# Tailoring a Nanobody to a Curved Nonpolar Surface: A Worked Example

The surface covered by the binder is a largely nonpolar patch with a few charged residues at its edge. It belongs to a pyridoxamine 5'-phosphate oxidase family protein from a Chloroflexota bacterium, and the sequence used may be a single domain of it. The binder is a nanobody. Both chains are numbered sequentially from their first residue.

Target sequence: MQASSVISAQQLVAGQQEGVLATLSVRHAGWPFASLAPYALDVRGEPLLLLSNLAEHTRNLRADARASLLVQDGGGQAGARLTLLGEVAELTADEAVADARQRYVERHPDTAEYFSVLDFRLYVLHVRAARFIAGYGDMGWLDAAELIATA

Starting nanobody, the first reference: QVQLQESGGGLVQAGGSLRLSCATSTHLSSIDAIAWFRQAPGKEREFVAVLRLRSGKTDYANSVKNRFTISRDNAKNTVYLQMNSLKPEDTAVYYCAAFRLGSDGGPSDVENNWGQGTQVTVSS

Modelled complex:
Amino acid sequence: MQASSVISAQQLVAGQQEGVLATLSVRHAGWPFASLAPYALDVRGEPLLLLSNLAEHTRNLRADARASLLVQDGGGQAGARLTLLGEVAELTADEAVADARQRYVERHPDTAEYFSVLDFRLYVLHVRAARFIAGYGDMGWLDAAELIATA
Amino acid sequence: QVQLQESGGGLVQAGGSLRLSCATSTHLSSIDAIAWFRQAPGKEREFVAVLRLRSGKTDYANSVKNRFTISRDNAKNTVYLQMNSLKPEDTAVYYCAAFRLGSDGGPSDVENNWGQGTQVTVSS
């Protein structure tokens, strides 16, 4: 992947606030299930998701952690989009949860009360690969190492 | 859309008690959580207590644990905050808020509605 395209993919994911999360349906025998998922980025650049235990996508992820997140700039087929492939895991270590909560609330200030009043938990999408597409032939696969910082 | 009305605030001496009420315009069964928040002058609004209506589970801010109790009366569509052993630090406007989680269950599907608030003043 060209370095300029890697930078554009990083800017896209950092600049957007919401994507389409694809999970594998438990209810419907593994059929693809798409849902809206606001996200933030952790310190490494991996997506943070705030998910309720009652949500269909959360039930799907508990059975099979594989997912994708589609992010776009709103320009349709002429715009840029990035599909992140990976596995979703719940954050459980206190320090990791506190840092992720701070980053998520900074990105989504209207969610600050939800941590106290609703049974939301924080999850991270551990990215394995991504597909970047921008207008007119700017496209390619990226490895996780091209997008995600090492700890 | 849920409408909320707080009542029961007032002036009380330190060590005293008050009971706040949060009356809702809809049946409590249609609401996922009712929470109390408070805001003192010059401070940000802070969480006080929550009643999760589907499970019956409650939770409290550390500063009010063992002094405040949240409860409900389904027949009156009302949630209560019993405040005991009040301290001057509890002085604030108290708000109730109703939260509903939509069918997708994500944070963008949360609907929340807030009351107008009721003043609680605790004199030393």

The structures and the verdicts below were all computed; none was measured in a laboratory.

In the starting model, target helical residues Glu113, Tyr114, Ser116 and Val117 met the nanobody's framework and CDR2, while Pro38, Leu50, Leu118, Asp119 and Phe120 lay nearer CDR3. Binder Phe37, Phe47, Ala35 and Val50 rested on Val117. Arg45 formed a salt bridge with Glu113, and Arg52 formed one with Asp119. From CDR3, Phe99, Leu101, Pro107 and Val110 supplied most of the nonpolar contact. Each mutant below was compared with the reference of its moment, which was replaced only when a mutant was predicted to bind better.

## 1. Asp32Asn and Arg52Lys

The Asp32Asn, Arg52Lys variant was a keeper: it was predicted to bind the target better, and it became the reference. In CDR2, Arg52 had paired with target Asp119 and hydrogen-bonded to the backbone of Ser116. Lys52 gave up the hydrogen bond but kept the salt bridge, probably because it is also positively charged. In CDR1, residue 32 only grazed the target before and after. The contacts do not show which substitution helped.

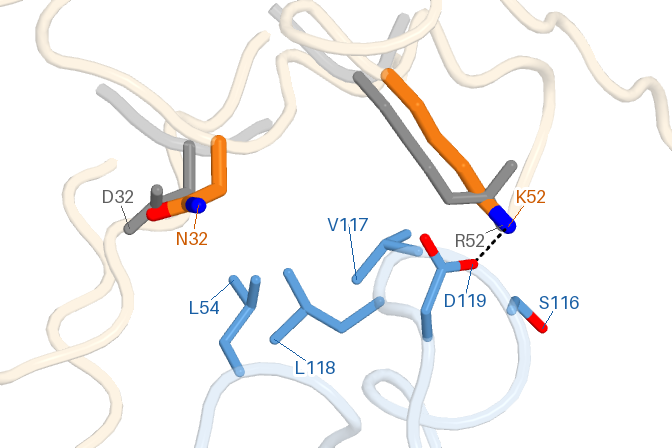
Asp32Asn and Arg52Lys, with the old side chains in gray, the new ones in orange and target residues Leu54, Ser116, Val117, Leu118 and Asp119 in blue. The close-ups each come from a single predicted structure, whose polar contacts are dashed; a bond that most other predictions lack is treated as absent in the text.

## 2. Phe99Val, Pro107Phe and Val110Ala

The predicted effect on binding of Phe99Val, Pro107Phe and Val110Ala, all in CDR3, was listed as strongly unfavorable, so the reference stood. In the reference, Phe99 lay against target Tyr114, Val117 and Leu118; Pro107 touched Pro38, Leu50, Tyr114 and Phe120; and Val110 covered Tyr114, Leu118 and Phe120. The model found no reliable placement for the mutant. Two of the three substitutions shortened nonpolar side chains, which may have weakened the packing, but their effects cannot be separated.

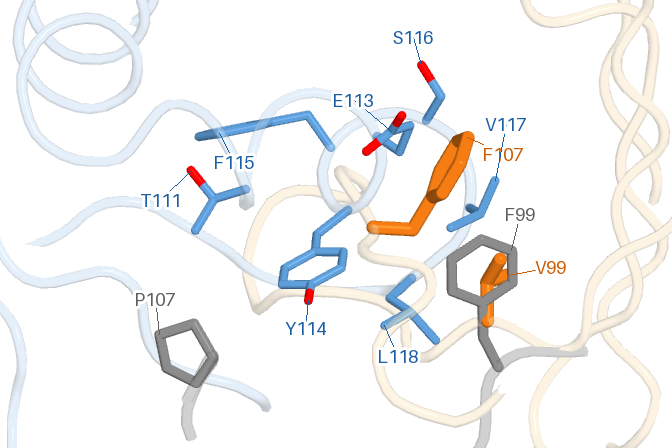
Phe99Val and Pro107Phe, laid onto the earlier design's pose, near target residues Glu113, Tyr114, Val117 and Leu118.

## 3. Asn32Val, Arg54Val and Val110Asp

Asn32Val, Arg54Val and Val110Asp were evaluated together for their effect on binding, and the predicted call was unfavorable, by a wide margin. The reference was retained. Val32 in CDR1 gained packing on target Leu118, and residue 54 in CDR2 had no steady contact in either model. In CDR3, Asp110 lost all of Val110's contacts with Tyr114, Leu118 and Phe120. A charged side chain probably suits that nonpolar site poorly, although the other substitutions may have contributed. A new hydrogen bond from binder Asp104 to the backbone of Leu36 did not rescue the mutant.

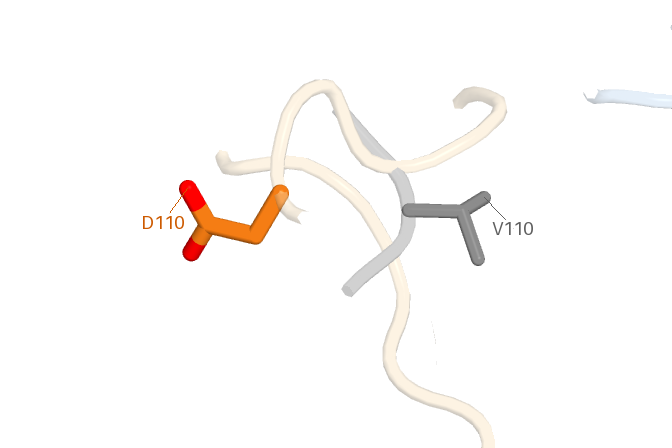
Val110Asp, with the old binder laid onto the new pose and no target residue close enough to be drawn.

## 4. Lys52Val, Gly106Val and Pro107Gln

According to the prediction, Lys52Val, Gly106Val and Pro107Gln made the binder much worse at holding the target, and the reference did not change. In CDR2, Val52 lost both the packing and the salt bridge that Lys52 had made with target Asp119, as expected for an uncharged side chain. In CDR3, Val106 made only slight contacts. Gln107 gained a hydrogen bond to Tyr104 but no longer touched Leu50 or Phe120. The three contributions remain entangled.

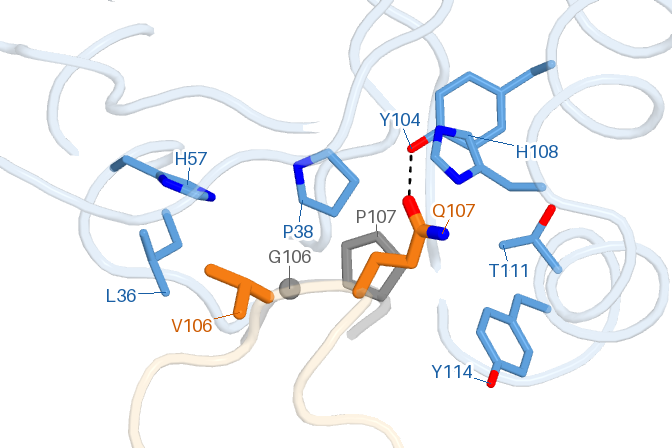
Gly106Val and Pro107Gln near target residues Leu36, Pro38, His57, Tyr104, Thr111 and Tyr114.

## 5. Val50Leu and Ser108Ala

For Val50Leu with Ser108Ala, the predicted affinity flag was DOWN, and far down; the reference stayed in place. Val50, in CDR2, had lain against target Val117, while Ser108, in CDR3, had only brushed Glu18 and Pro38. No trustworthy pose emerged for the mutant, so its contacts cannot be compared. The larger leucine may have fitted poorly beside Val117, but the pairing with Ser108Ala leaves that unproven.

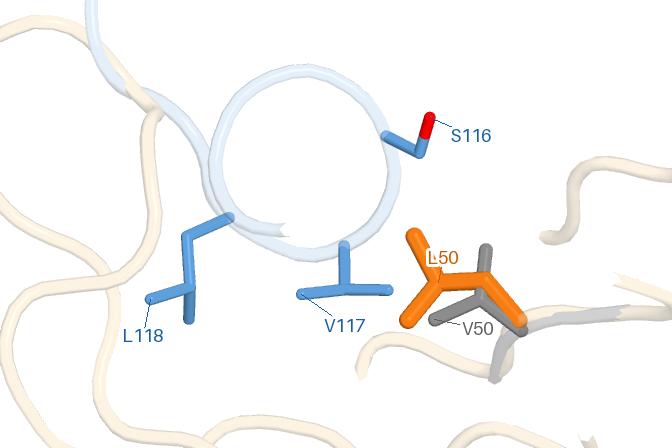
Val50Leu, laid onto the earlier design's pose, near target residues Ser116, Val117 and Leu118.

## 6. Gly105Leu

The Gly105Leu variant was a keeper, predicted to bind the target better, and it became the new reference. Gly105, in CDR3, had only skimmed target Ser52, Ala55 and Phe120. Leu105 packed against Leu54 and Ala55. Since this was the only substitution, the predicted gain belongs to it, and the likely reason is that leucine offers a nonpolar side chain where glycine has none. The gain came even though binder Pro107 lost its contacts with Pro38 and Tyr114.

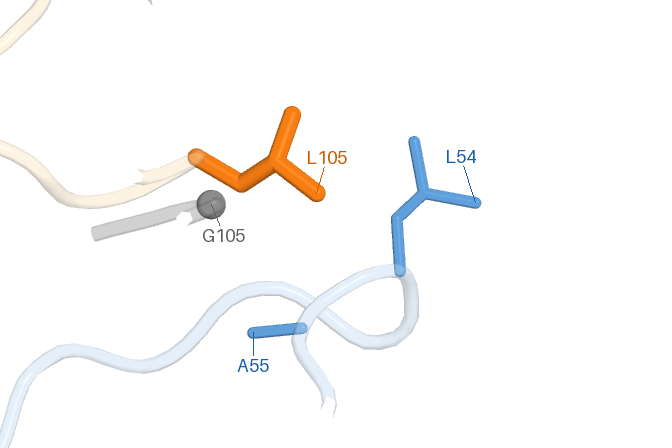
Gly105Leu beside target residues Leu54 and Ala55.

## 7. Leu101Phe, Gly106Gln and Ser108Arg

The predicted effect on binding of Leu101Phe, Gly106Gln and Ser108Arg, all in CDR3, was listed as unfavorable, and the reference was kept. Yet the modelled contacts grew. Leu101 had packed on target Phe120; Phe101 kept that contact and added Leu54 and Leu118. Gln106 hydrogen-bonded to the backbone of Leu36, and Arg108 formed a salt bridge with Glu18. These contacts do not explain the decline, and the mutant cannot show which substitution caused it.

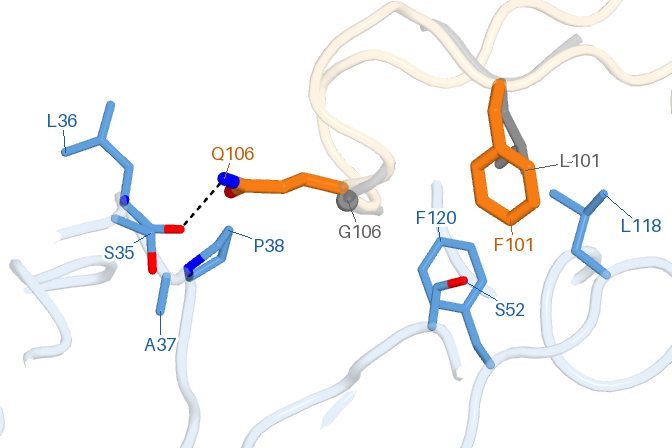
Leu101Phe and Gly106Gln near target residues Leu36, Pro38, Leu54, Leu118 and Phe120.

## 8. Leu101Trp, Leu105Val and Pro107Val

Leu101Trp, Leu105Val and Pro107Val were evaluated as a set, and the predicted call was strongly unfavorable; the reference was unchanged. In this CDR3 mutant, Trp101 reached target Leu54 and Leu118 but left Phe120. Val105 merely grazed Ala55, having lost Leu105's packing on Leu54. Val107 touched more residues than Pro107 had, adding Pro38 and Tyr114. Elsewhere, binder Asp104 came close to target Glu56, and repulsion between these like charges may have added a cost.

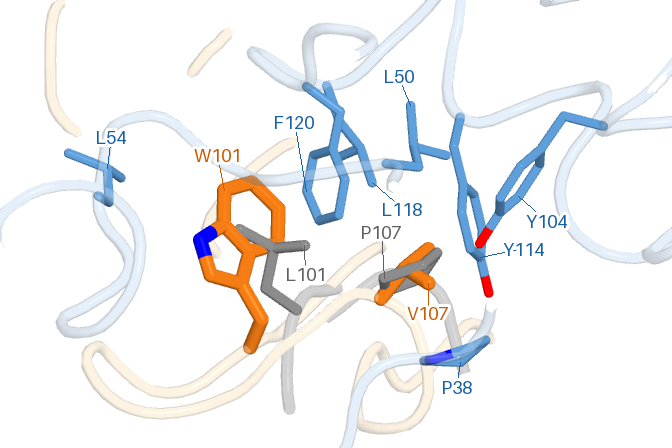
Leu101Trp and Pro107Val near target residues Pro38, Leu50, Leu54, Tyr114, Leu118 and Phe120.

## 9. Leu101Lys and Val110Met

According to the prediction, Leu101Lys and Val110Met made the binder far worse at holding the target, so the reference remained. Both positions lie in CDR3. Leu101 had rested on target Phe120, and Val110 on Tyr114, Leu118 and Phe120. The mutant had no dependable pose from which to read new contacts. Placing lysine's charge at a nonpolar contact is a plausible cause, but the effect of methionine was not isolated.

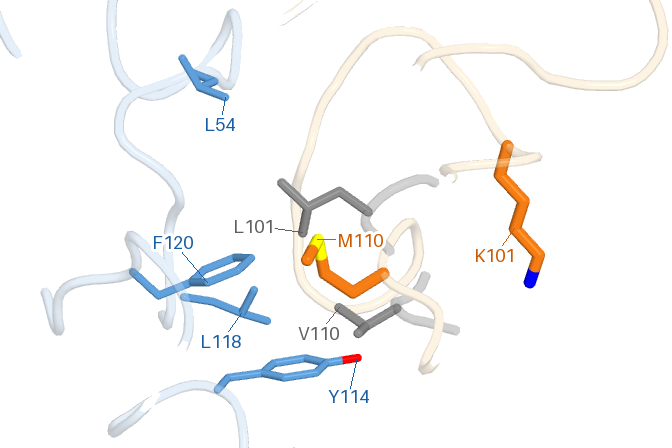
Leu101Lys and Val110Met near target residues Leu54, Tyr114, Leu118 and Phe120.

## 10. Leu105Val, Pro107Leu and Val110Ile

For Leu105Val, Pro107Leu and Val110Ile, the predicted affinity flag was DOWN by a large step, and the reference was not replaced. All three positions are in CDR3. Val105 kept target Leu54 but lost Ala55. Leu107 added Pro38, Tyr104 and Tyr114 to the existing contacts with Leu50 and Phe120. Ile110 touched the same three residues as Val110. With most of the contact preserved or enlarged, the contact pattern does not account for so large a predicted loss.

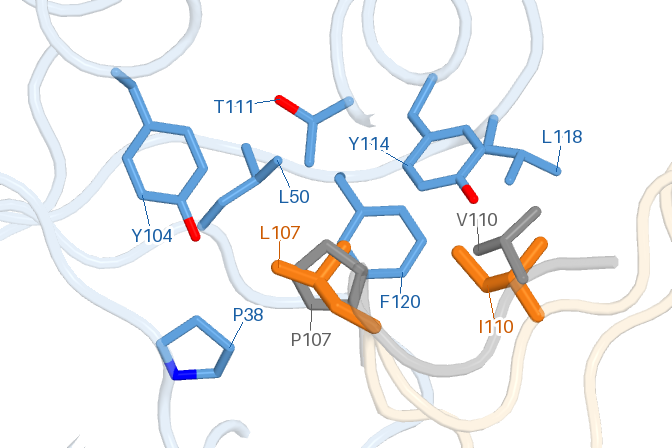
Pro107Leu and Val110Ile near target residues Pro38, Leu50, Tyr104, Tyr114, Leu118 and Phe120.

## 11. Ala35Tyr, Leu105Thr and Ser108Val

The Ala35Tyr, Leu105Thr, Ser108Val variant was a drop: it was predicted to bind the target far worse, and the reference carried forward. Ala35, in CDR1, had sat against target Val117; Leu105 had covered Leu54 and Ala55; Ser108 had only skimmed Pro38. The model could not place the mutant with confidence. Tyrosine is much larger than alanine and may have crowded the Val117 contact, though either CDR3 substitution could also have done harm.

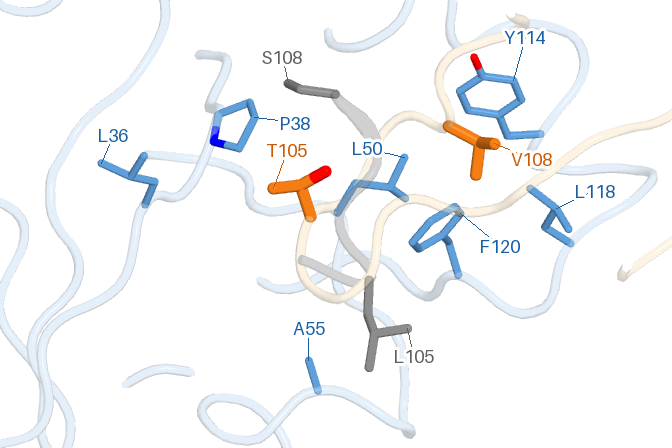
Leu105Thr and Ser108Val, laid onto the earlier design's pose, near target residues Leu36, Pro38, Leu50, Ala55 and Phe120.

## 12. Asn32Tyr and Val50Gln

The predicted effect on binding of Asn32Tyr with Val50Gln was listed as strongly unfavorable, leaving the reference as it was. Tyr32, in CDR1, packed on target Leu54 and Leu118 and hydrogen-bonded to Asp119, where Asn32 had barely made contact. Gln50, in CDR2, still lay against Val117, but its polar side chain probably suits that nonpolar neighbor less well than valine did. Binder Phe99 also lost Glu113, and Leu101 shifted from Phe120 to Leu118. The two substitutions were not tested apart.

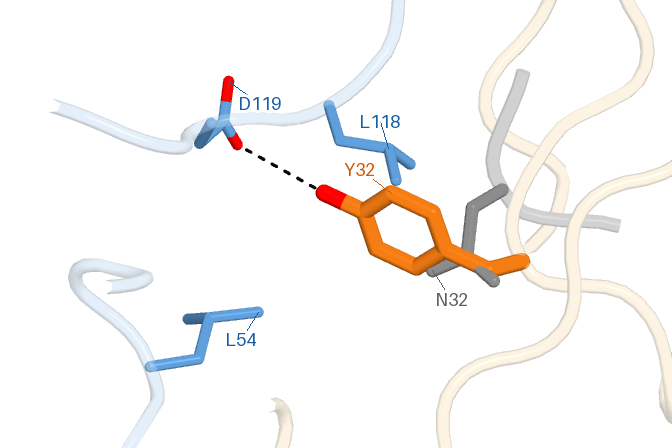
Asn32Tyr near target residues Leu54, Leu118 and Asp119.

## 13. Leu101Gly, Leu105Tyr and Asn112His

Leu101Gly, Leu105Tyr and Asn112His were evaluated together in CDR3, and the predicted call was unfavorable by a wide margin; the reference held. Leu101 had packed on target Phe120, Leu105 on Leu54 and Ala55, and Asn112 had hydrogen-bonded to Tyr114. No credible pose was obtained for the mutant. Glycine at 101 removes a nonpolar side chain, which may have mattered, but no single substitution can be blamed.

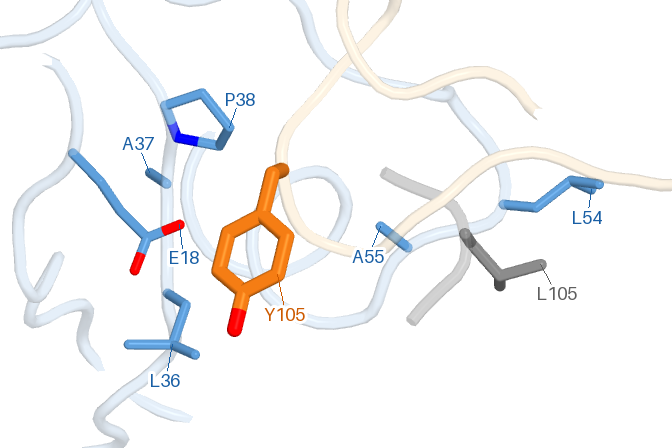
Leu105Tyr, laid onto the earlier design's pose, near target residues Glu18, Leu36, Pro38, Leu54 and Ala55.

## 14. Ser103Ala

According to the prediction, Ser103Ala made the binder no better or worse at holding the target, and the reference was kept. Ser103 sits in CDR3 but had no steady contact with the target, and neither did Ala103. Removing a small polar group that touches nothing would be expected to change little.

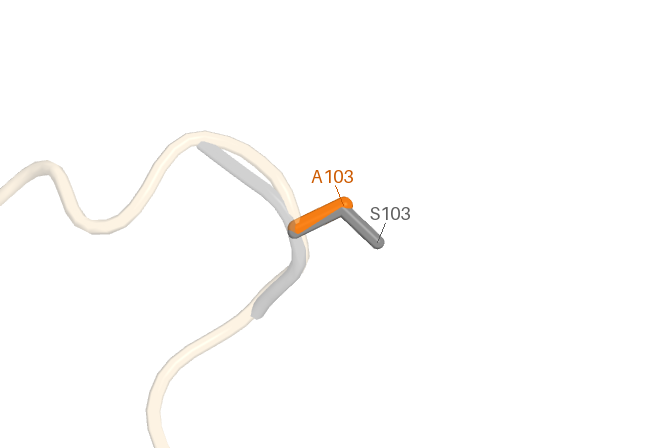
Ser103Ala, with no target residue close enough to be drawn.

## 15. Asn112Val

For Asn112Val, the predicted affinity flag was FLAT, and the reference stayed. In CDR3, Asn112 had hydrogen-bonded to target Tyr114; Val112 packed on the same residue instead. Binder Pro107 regained Pro38 and Tyr114, while framework Arg45 lost its salt bridge with Glu113. Nonpolar contact may have offset the lost polar ones.

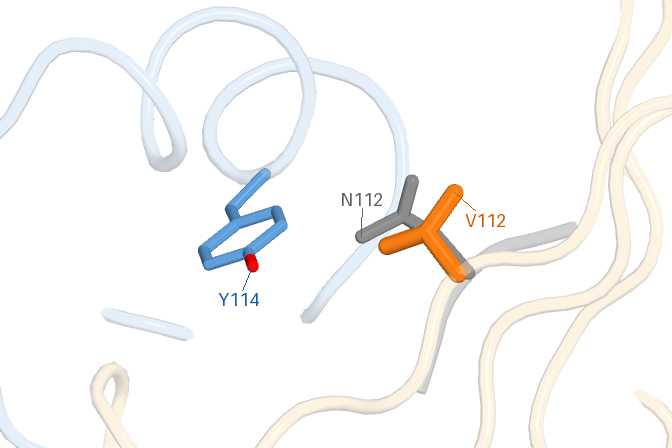
Asn112Val beside target residue Tyr114.

## 16. Leu53Ile, Leu105Tyr and Asn112Val

The Leu53Ile, Leu105Tyr, Asn112Val variant was a keeper, predicted to bind the target better, and it became the reference. Residue 53, in CDR2, had no steady contact before or after. In CDR3, Tyr105 packed on target Leu54 and Ala55, as Leu105 had, and Val112 only grazed Tyr114. Asn112Val alone had been neutral, so the larger, aromatic Tyr105 is a reasonable candidate for the gain, but Leu53Ile was never isolated.

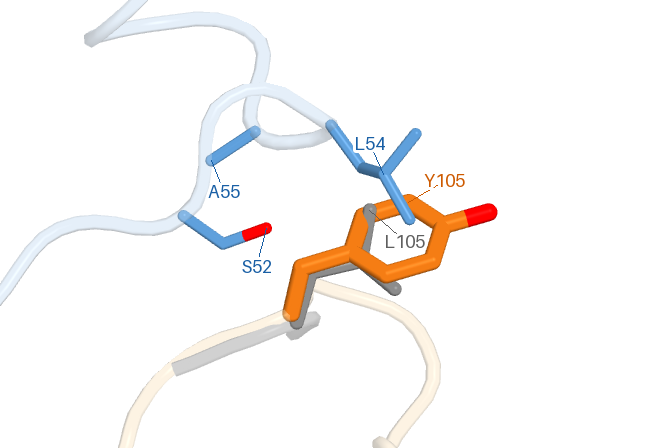
Leu105Tyr near target residues Ser52, Leu54 and Ala55.

## 17. Phe99Leu and Leu101Ile

The predicted effect on binding of Phe99Leu with Leu101Ile was listed as strongly unfavorable, and the reference was retained. In CDR3, Leu99 kept target Tyr114, Val117 and Leu118 but lost Glu113. Ile101 packed on Leu118 rather than Phe120. Leucine is smaller than phenylalanine and not aromatic, which may have weakened the contact at 99; the share due to Ile101 is unknown.

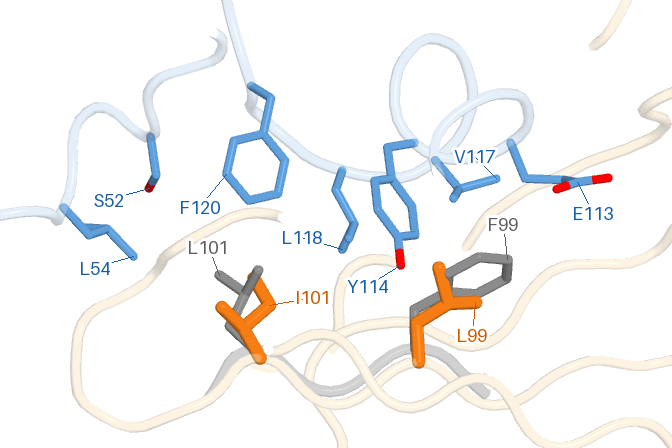
Phe99Leu and Leu101Ile near target residues Glu113, Tyr114, Val117, Leu118 and Phe120.

## 18. Leu101Ser

Leu101Ser was evaluated for its effect on binding, and the predicted call was unfavorable; the reference stood. Leu101, in CDR3, had packed on target Phe120, whereas Ser101 made no steady contact. This single substitution ties the predicted loss to position 101, probably because serine is small and polar where the target offers a nonpolar surface.

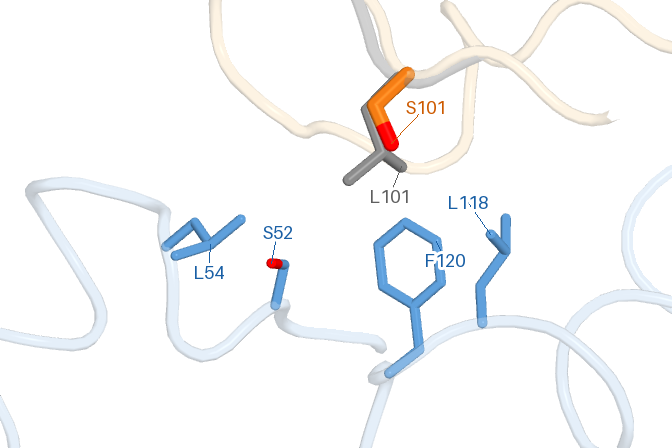
Leu101Ser near target residues Leu54, Leu118 and Phe120.

## The final design

The best design overall was the mutant carrying Leu53Ile, Leu105Tyr and Asn112Val on top of the earlier gains. Relative to the start, it contains Asp32Asn, Arg52Lys, Leu53Ile, Gly105Tyr and Asn112Val, and it was predicted to bind far better.

Final sequence: QVQLQESGGGLVQAGGSLRLSCATSTHLSSINAIAWFRQAPGKEREFVAVLKIRSGKTDYANSVKNRFTISRDNAKNTVYLQMNSLKPEDTAVYYCAAFRLGSDYGPSDVEVNWGQGTQVTVSS

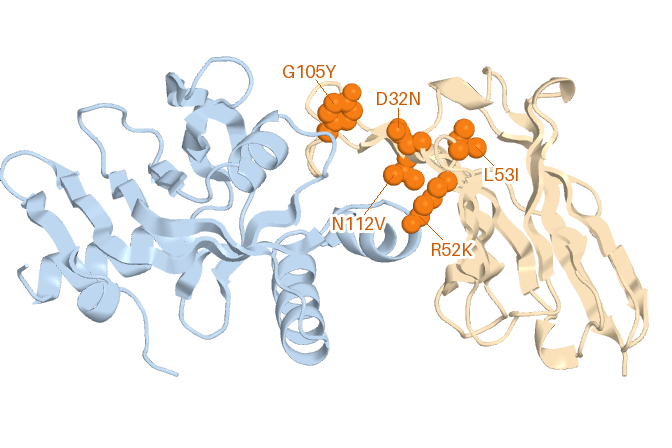
The whole final complex, with the target in pale blue, the binder in pale orange and the side chains that differ from the start shown as orange spheres.

## What this target wants from a binder

The predictions favor a nonpolar CDR3 surface with a charged contact at its edge. The clearest lessons come from single substitutions. Position 105 gained when glycine became leucine, giving target Leu54 and Ala55 a nonpolar partner. Tyrosine there appeared in one favorable and one unfavorable combination, so it is promising but depends on its companions. Valine and threonine appeared only in losing combinations. Position 101 favors leucine against Phe120: serine alone was worse, and every other replacement occurred in a losing mutant, even when its contacts increased.

Phe99, Pro107 and Val110 are best left alone. All their replacements fell in losing mutants, though always alongside other changes. Phe99 supplies a large aromatic side chain near Tyr114, Val117 and Leu118, while Val110 supplies a compact nonpolar one near Tyr114, Leu118 and Phe120. Small Ala35 and Val50 beside Val117 deserve similar caution, on equally entangled evidence.

At position 52, a positive charge suits Asp119; lysine was kept, and the mutant that lost the charge fared far worse, though not through that change alone. Positions 103 and 112 tolerated the single substitutions tested.

The predictions advise against placing charge or polarity at the nonpolar CDR3 contacts, and against treating added contacts as proof of better binding, since several mutants gained contacts and were still predicted to be worse.